# Redesigning a nanobody against a Mycolicibacterium DUF732 protein

The starting design was a 115-residue nanobody (VHH) set against a largely helical patch of a DUF732 domain-containing protein from Mycolicibacterium. Every structure here was computed, and variants were judged by their predicted interfaces, with no affinity measured.

Target sequence, possibly a single domain of the protein: MAALLVGAGGVVAAAPANAGKDDDEFIELLDIEGVPYANETEVIRAGKQYCLDRSRPNANMGQVNNDVMTKMEWSISELQDFARSAMRTLC

Starting nanobody: QVQLQESGGGLVQAGGSLRLSCAVSGITVSDAHTYWYRQAPGKQRELVAIIYDSGTTRYADSAKGRFTISRDNTKNTVYLQMDNLKPEDTAVYYCNAWVSGNDYWGQGTQVTVSS

Predicted starting complex, target first:
């Protein structure tokens, strides 16, 4: 089933569940944005971990962001692109 | 409520041009990140171009140099200008707006490029 249910004639379609496809779309976004990564598995894991860290009560997003930037060797701009893409697709 | 309506698709010969429009109501386009996707029969949906709320644009490699995404805030509309079209560009094109954690999708418009 496609990632998107498209309604016709006034029927409201909810976006279809797309496990695995969310990972593919995340990678597609990073590629378009020019965010570098060593391999897809590592960066998908980082994105999913980012979503978990972000959802924790009293999350210290300054620390989370700094840890990700240090691990992945990203600029602030690359982190922002990564975070937006994770939030759109994985979170 | 929020509605996105694509238009401007059709049949065009290779080398030709089309301009797609995504008319938006219910939200202000300059508050949203807007995406053009396309899906050819039997293929996975793919991202073509992005315009962020800031106005910054990004393009898939397949679109660079041929397609231009733009936004007209007074008409609350996003455009995709497609030049030098190829048969490989044949697909249903969808606009999508993402704002405040919500996705909104249009119904799509068919683009068919004949050789």
């Amino acid at each position: 089933m496609a990632a998107l249910l498209v309604g016709a004639g006034g029927v409201v379609a909810a976006a279809p569940a797309n496990a695995g496809k969310d990972d593919d779309e995340f990678i597609e976004l990073l590629d378009i944005e020019g965010v570098p990564y060593a391999n897809e598995t590592e960066v998908i894991r980082a994105g999913k971990q980012y979503c978990l860290d972000r959802s924790r009560p009293n999350a210290n997003m300054g620390q989370v962001n700094n840890d990700v930037m240090t691990k992945m060797e990203w600029s602030i701009s690359e982190l922002q692109d990564f975070a937006r893409s994770a939030m759109r697709t994985l979170c | 409520q929020v509605q996105l309506q694509e238009s401007g698709g059709g049949l065009v010969q290779a080398g030709g041009s089309l301009r797609l429009s995504c008319a938006v109501s219910g939200i202000t386009v300059s508050d949203a990140h807007t995406y053009w996707y396309r899906q050819a029969p039997g293929k996975q949906r793919e991202l073509v171009a992005i315009i962020y709320d800031s106005g910054t644009t990004r393009y898939a490699d397949s679109a660079k140099g041929r397609f231009t995404i733009s936004r007209d805030n007074t008409k609350n509309t996003v455009y995709l200008q497609m030049d030098n079209l190829k048969p490989e560009d044949t697909a249903v094109y969808y606009c999508n707006a993402w704002v405040s954690g919500n996705d909104y999708w249009g119904q799509g418009t068919q683009v068919t490029v004949s050789s």

Numbering runs sequentially along each chain, without an antibody scheme. The nanobody used its framework as well as its loops. Its Arg45 paired with target Glu25, while Leu47 lay against target Glu28, Leu29 and Ile32. In CDR2, Tyr52 hydrogen-bonded to target Glu33 and Arg84, and Arg58 paired with target Asp81. The binder's Tyr35, Tyr37, Asn96, Trp98 and Asp103 gathered around target Arg88.

## 1. Asn96→Arg and Asp103→Ile

With these two CDR3 replacements in the sequence, predicted affinity was far lower. Asn96 had hydrogen-bonded to target Arg88, and Asp103 had formed a salt bridge with it. The variant could not be placed reliably on the target. Removing an acid and adding a positive charge beside an arginine probably hurt, though neither change was isolated.

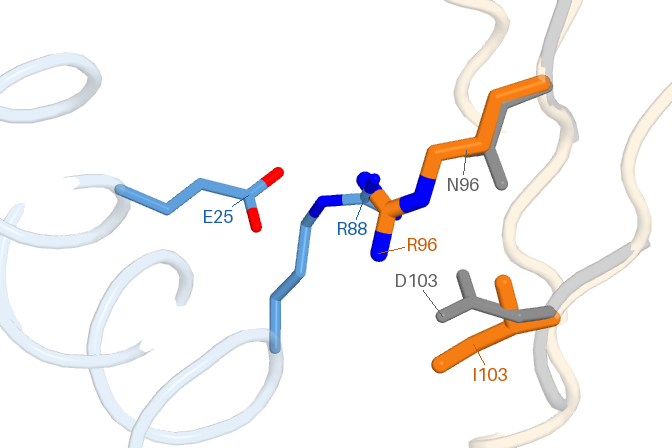
Asn96→Arg and Asp103→Ile overlaid on the earlier pose near target Glu25 and Arg88, with old side chains gray, new ones orange and target residues blue. Throughout, dashed lines are the polar contacts of just the one model drawn; the text goes by what most predictions agree on, which may be fewer bonds.

## 2. Tyr35→Arg and Asp103→Ile

Engineered into the starting design, this pair greatly loosened predicted binding. Tyr35 in CDR1 had rested against target Arg88, the partner of Asp103. No dependable binding mode emerged. As before, the variant brought a positive charge toward Arg88 while taking a negative one away, so repulsion was a plausible cause.

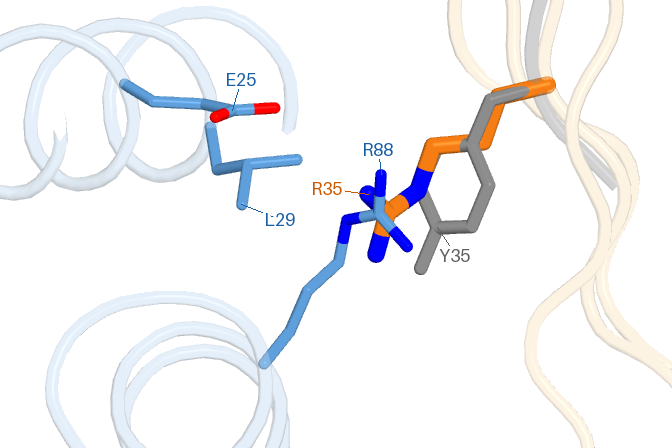
Tyr35→Arg laid onto the earlier pose, with target Glu25, Leu29 and Arg88.

## 3. Tyr52→Leu and Ser54→Asp

Predicted affinity after these CDR2 replacements stood far below that of the starting design. Tyr52 had offered hydrogen bonds to target Glu33 and Arg84, whereas Ser54 had no consistent contact. The variant's position was uncertain. A leucine side chain cannot hydrogen-bond, which may explain the loss, but the added aspartate could also have contributed.

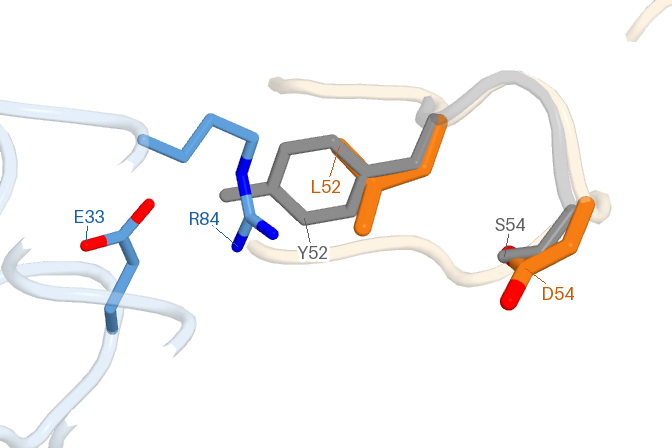
Tyr52→Leu and Ser54→Asp superimposed on the earlier pose beside target Glu33 and Arg84.

## 4. Ile50→Arg and Arg58→Ile

The computed verdict on this CDR2 pair was strongly unfavorable. Ile50 had grazed target Leu29 and Ile32, while Arg58 had leaned on Ile32 and paired with target Asp81. The model found no convincing arrangement. The swap kept the net charge but presumably put it beside hydrophobic residues, while giving up the salt bridge from position 58.

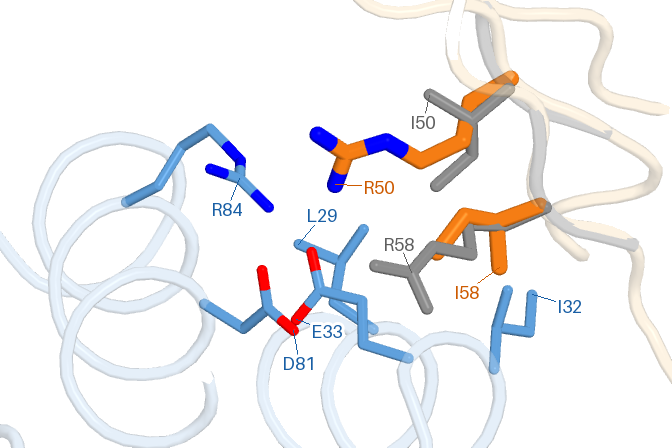
Ile50→Arg and Arg58→Ile on the earlier pose, among target Leu29, Ile32, Glu33, Asp81 and Arg84.

## 5. Ile50→Val

Swapping in valine at position 50 left a much weaker predicted binder. Valine is one methylene smaller than isoleucine, which had only brushed target Leu29 and Ile32, yet the complex could no longer be modelled with confidence. Such light contacts did not explain so large a drop.

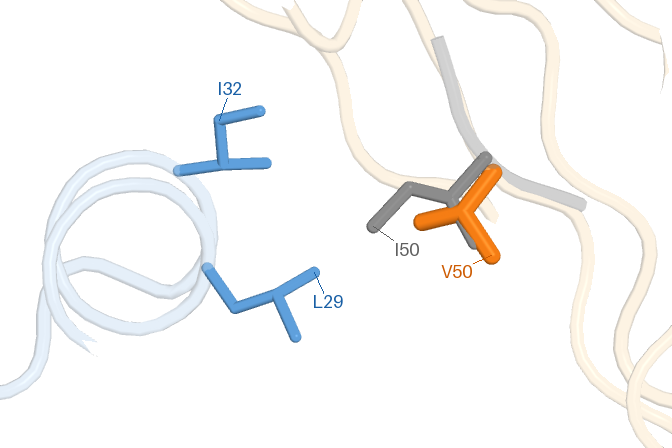
Ile50→Val beside target Leu29 and Ile32.

## 6. Tyr52→Lys

Once Tyr52→Lys was in the sequence, predicted affinity was higher. The tyrosine's hydrogen bonds to target Glu33 and Arg84 gave way to a salt bridge with target Asp81, although the lysine also sat near the like-charged Arg84. The nanobody shifted, letting its Tyr35 hydrogen-bond to Arg84 and its Ile50 settle against target Ile32 and Glu33.

A long, flexible, positive side chain appeared to suit this acidic spot, and the new seating may have helped too. This became the best design so far.

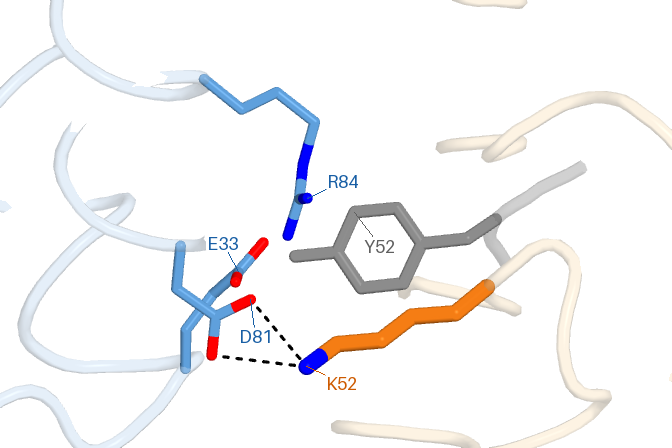
Tyr52→Lys with target Glu33, Asp81 and Arg84.

## 7. Asp103→Lys

Introduced into the best design so far, Asp103→Lys sharply weakened predicted binding. It reversed the charge of the CDR3 residue that paired with target Arg88, and no reliable pose remained. This single replacement suggested that the acid mattered, though it could not separate a lost attraction from a new repulsion.

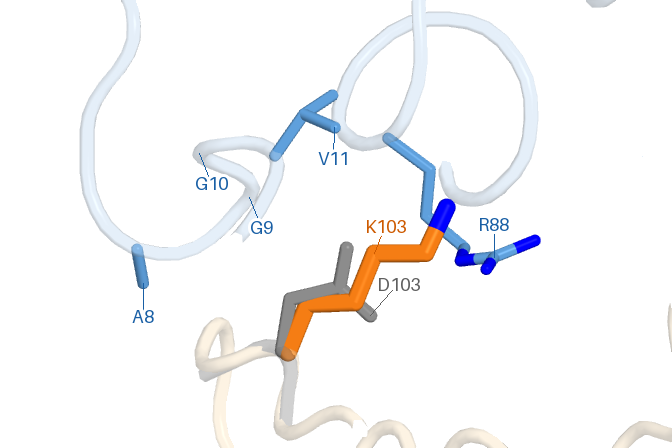
Asp103→Lys overlaid on the earlier pose, with target Arg88 and the Ala8 to Val11 stretch.

## 8. Ile50→Val and Trp98→Tyr

Modelled affinity after these replacements fell below that of the best design so far. Val50 kept contact with target Ile32 but lost Glu33. In CDR3, the smaller ring of Tyr98 still lay against target Arg84 and Arg88 but no longer reached Met87.

Nearby, the binder's Tyr35 traded its hydrogen bond with target Arg84 for bonds to Glu33 and Arg88, Lys52 gained one to the target's Glu33 backbone, and Tyr37 lost its bond to Arg88. Shrinking both side chains may have cost more packing than the rearrangement repaid.

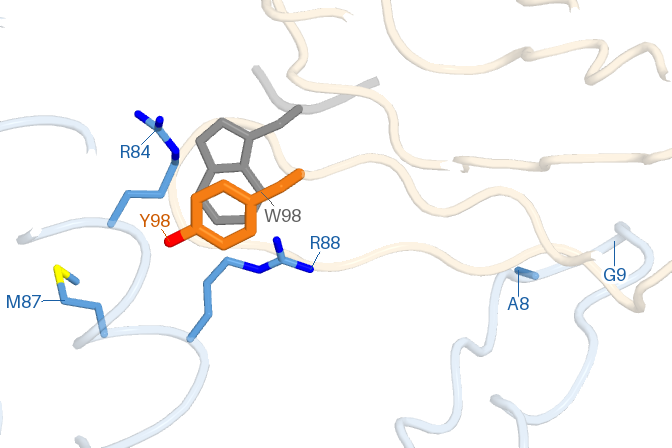
Trp98→Tyr with target Ala8, Gly9, Arg84, Met87 and Arg88.

## 9. Thr34→Ile and Trp98→Tyr

The prediction for this pair was favorable. Position 34 in CDR1 made no lasting target contact as either residue, and Tyr98 again kept target Arg84 and Arg88 while releasing Met87. The binder's His33 gained a hydrogen bond to target Asp81, Tyr35 to target Glu33, and Lys52 to that glutamate's backbone. Tyr35 lost its contacts with target Arg84 and Arg88, and Tyr37 its bond to Arg88.

Since variant 8 also carried Tyr98, the difference lay in keeping Ile50, adding Ile34, or both. Ile34 may have acted indirectly by shaping CDR1. Both replacements were carried forward.

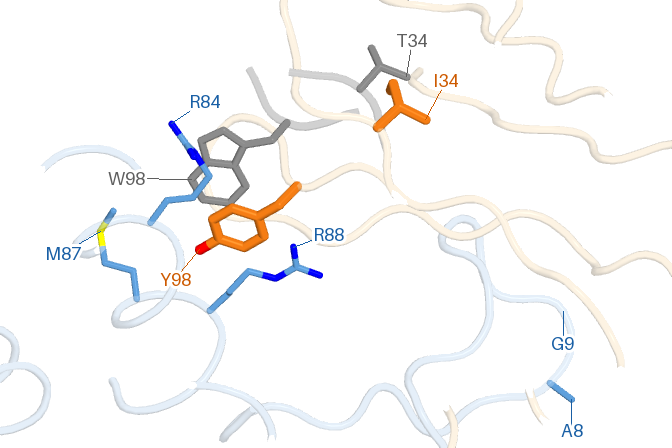
Trp98→Tyr and Thr34→Ile, shown with target Ala8, Gly9, Arg84, Met87 and Arg88.

## 10. Lys52→Leu

Putting leucine in place of Lys52 left the nanobody a far weaker binder in the model. The lysine had paired with target Asp81, lain along Glu33 and hydrogen-bonded to its backbone. The leucine variant had no well-defined placement. Together with variants 3 and 6, this suggested that position 52 needed a polar tip, preferably a positive one.

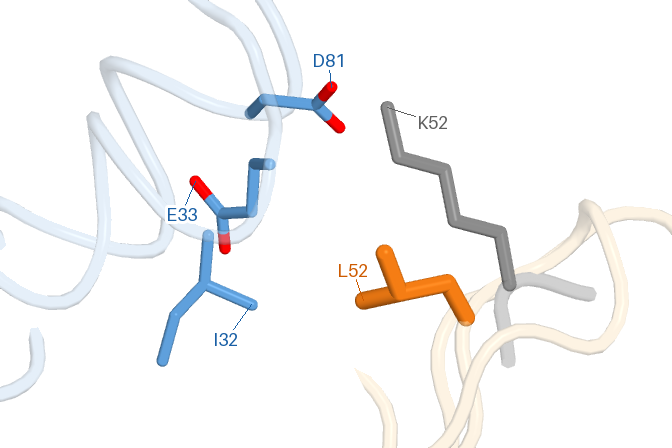
Lys52→Leu near target Ile32, Glu33 and Asp81.

## 11. His33→Tyr and Tyr98→Phe

With both replacements present, expected affinity was much lower. Tyr33 reproduced the histidine's hydrogen bonds to target Asp81 and Arg84. Phe98 retained target Arg84 and Arg88 and added Met87, and the binder's Tyr37 regained its bond to Arg88.

The losses were elsewhere: Tyr35 let go of target Glu33, and Arg58 lost its hydrogen bonds to the backbone of target Asp31 and Ile32. Conservative-looking changes may thus have disturbed contacts some distance away, though neither could be blamed alone.

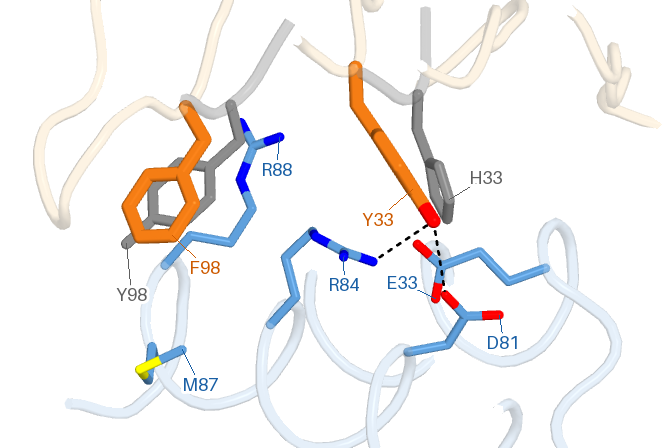
His33→Tyr and Tyr98→Phe with target Glu33, Asp81, Arg84, Met87 and Arg88.

## 12. Arg58→Phe

Built into the best design so far, Arg58→Phe greatly loosened modelled binding. Arg58 had stretched along target Ile32, Glu33 and Gly34, where a helix ends, and hydrogen-bonded to the backbone of Asp31 and Ile32. The variant could not be docked with confidence. Arginine is well suited to the exposed carbonyls at a helix end, and phenylalanine has no side-chain donor to offer them.

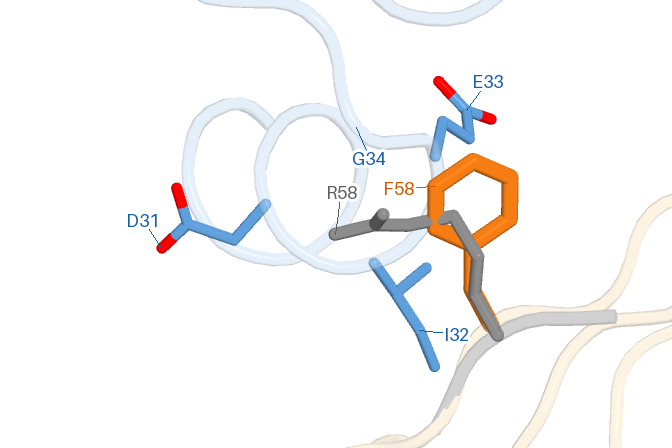
Arg58→Phe laid onto the earlier pose against target Asp31, Ile32, Glu33 and Gly34.

## 13. Arg58→Trp and Asp103→Ile

Computed affinity after this pair stood far below that of the best design so far. It removed both the arginine that held the target's Asp31 and Ile32 backbone and the acid that paired with target Arg88. No credible pose resulted. Each position had already proved sensitive alone, so either replacement might have been enough.

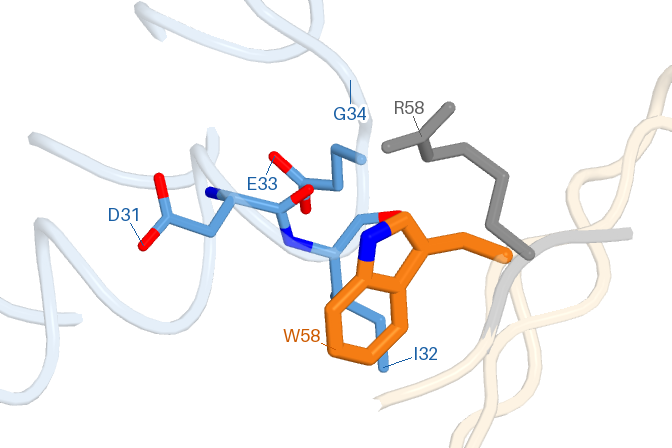
Arg58→Trp on the earlier pose, beside target Asp31, Ile32, Glu33 and Gly34.

## 14. Ile50→Phe and Tyr59→Arg

These CDR2 replacements were predicted to be strongly unfavorable. Ile50 had sat against target Ile32, which Tyr59 only skimmed, and the variant's placement was unresolved. A phenyl ring may have been too bulky at position 50, but the effect of Arg59 could not be separated out.

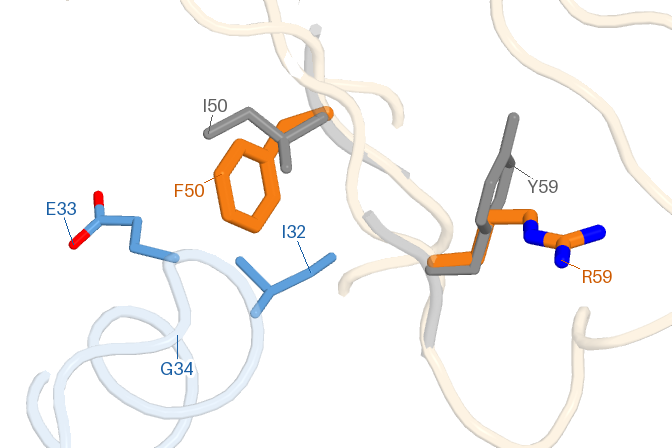
Ile50→Phe and Tyr59→Arg superimposed on the earlier pose near target Ile32, Glu33 and Gly34.

## 15. Arg58→Tyr

Swapping in tyrosine for Arg58 produced a much weaker predicted binder, again without a trustworthy pose. Tyrosine can donate a hydrogen bond, but its rigid, neutral ring apparently could not reproduce arginine's hold on the backbone of target Asp31 and Ile32. All the aromatic residues tried here had fared alike.

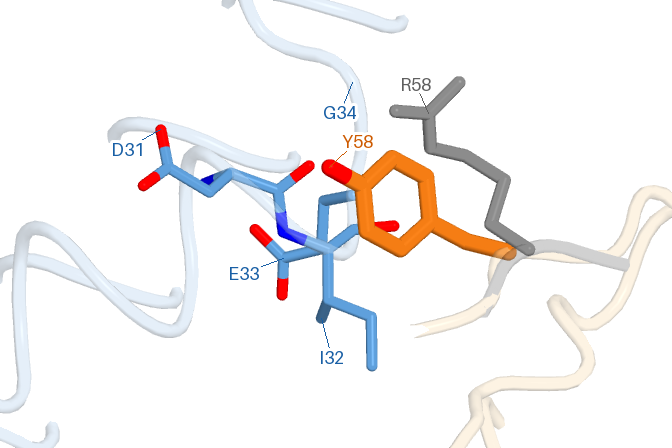
Arg58→Tyr overlaid on the earlier pose with target Asp31, Ile32, Glu33 and Gly34.

## 16. Ile50→Val and Ser100→Gly

With these replacements in the sequence, predicted affinity rose. Val50 touched target Ile32 just as isoleucine had, and position 100 in CDR3 had no persistent contact before or after, so the contacts did not explain the gain. Glycine may have eased the loop's shape. Val50 had also appeared in variants 5 and 8, which fared worse, so its effect may have depended on the surrounding sequence. Both replacements were kept.

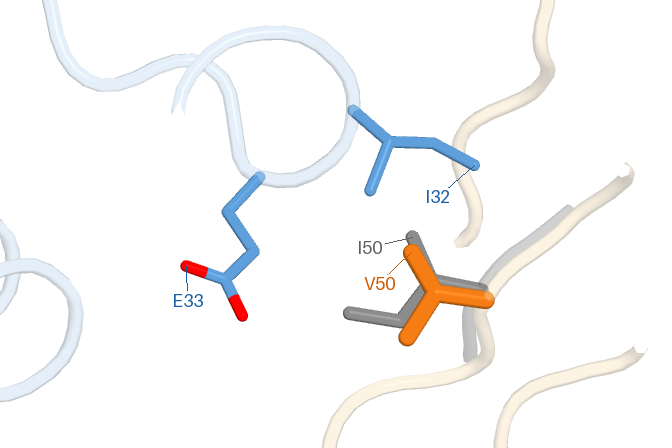
Ile50→Val next to target Ile32 and Glu33.

## What the predictions favor for this target

Variant 16 was the best overall, with a confidently modelled interface and far better predicted binding than the start. It carried Thr34→Ile, Ile50→Val, Tyr52→Lys, Trp98→Tyr and Ser100→Gly.

Final nanobody: QVQLQESGGGLVQAGGSLRLSCAVSGITVSDAHIYWYRQAPGKQRELVAVIKDSGTTRYADSAKGRFTISRDNTKNTVYLQMDNLKPEDTAVYYCNAYVGGNDYWGQGTQVTVSS

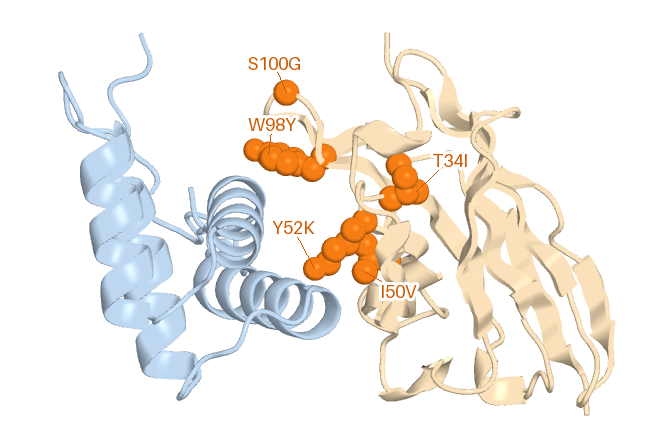
The whole final complex, with the target pale blue, the binder pale orange and side chains that differ from the start as orange spheres.

On the target's acidic side, the predictions favor long, positive binder side chains: Lys52 for target Asp81 and Glu33, and Arg58 for the backbone of target Asp31 and Ile32. At target Arg88 they favor the acidic Asp103, accompanied by the neutral, polar Asn96, with an aromatic Tyr98 lying against target Arg84 and Arg88. The binder's His33 and Tyr35 added hydrogen bonds to target Asp81, Arg84 and Glu33.

Target Ile32 was best met by a modest aliphatic residue at binder position 50, valine or isoleucine depending on context. The framework's Leu47 covered the same patch and Arg45 paired with target Glu25, though neither was varied.

The predictions argue against leucine at binder position 52, aromatic rings at 58, and removing the acid or adding positive charge opposite target Arg88. Large side chains at position 50 also looked risky, although they were tried only alongside other replacements.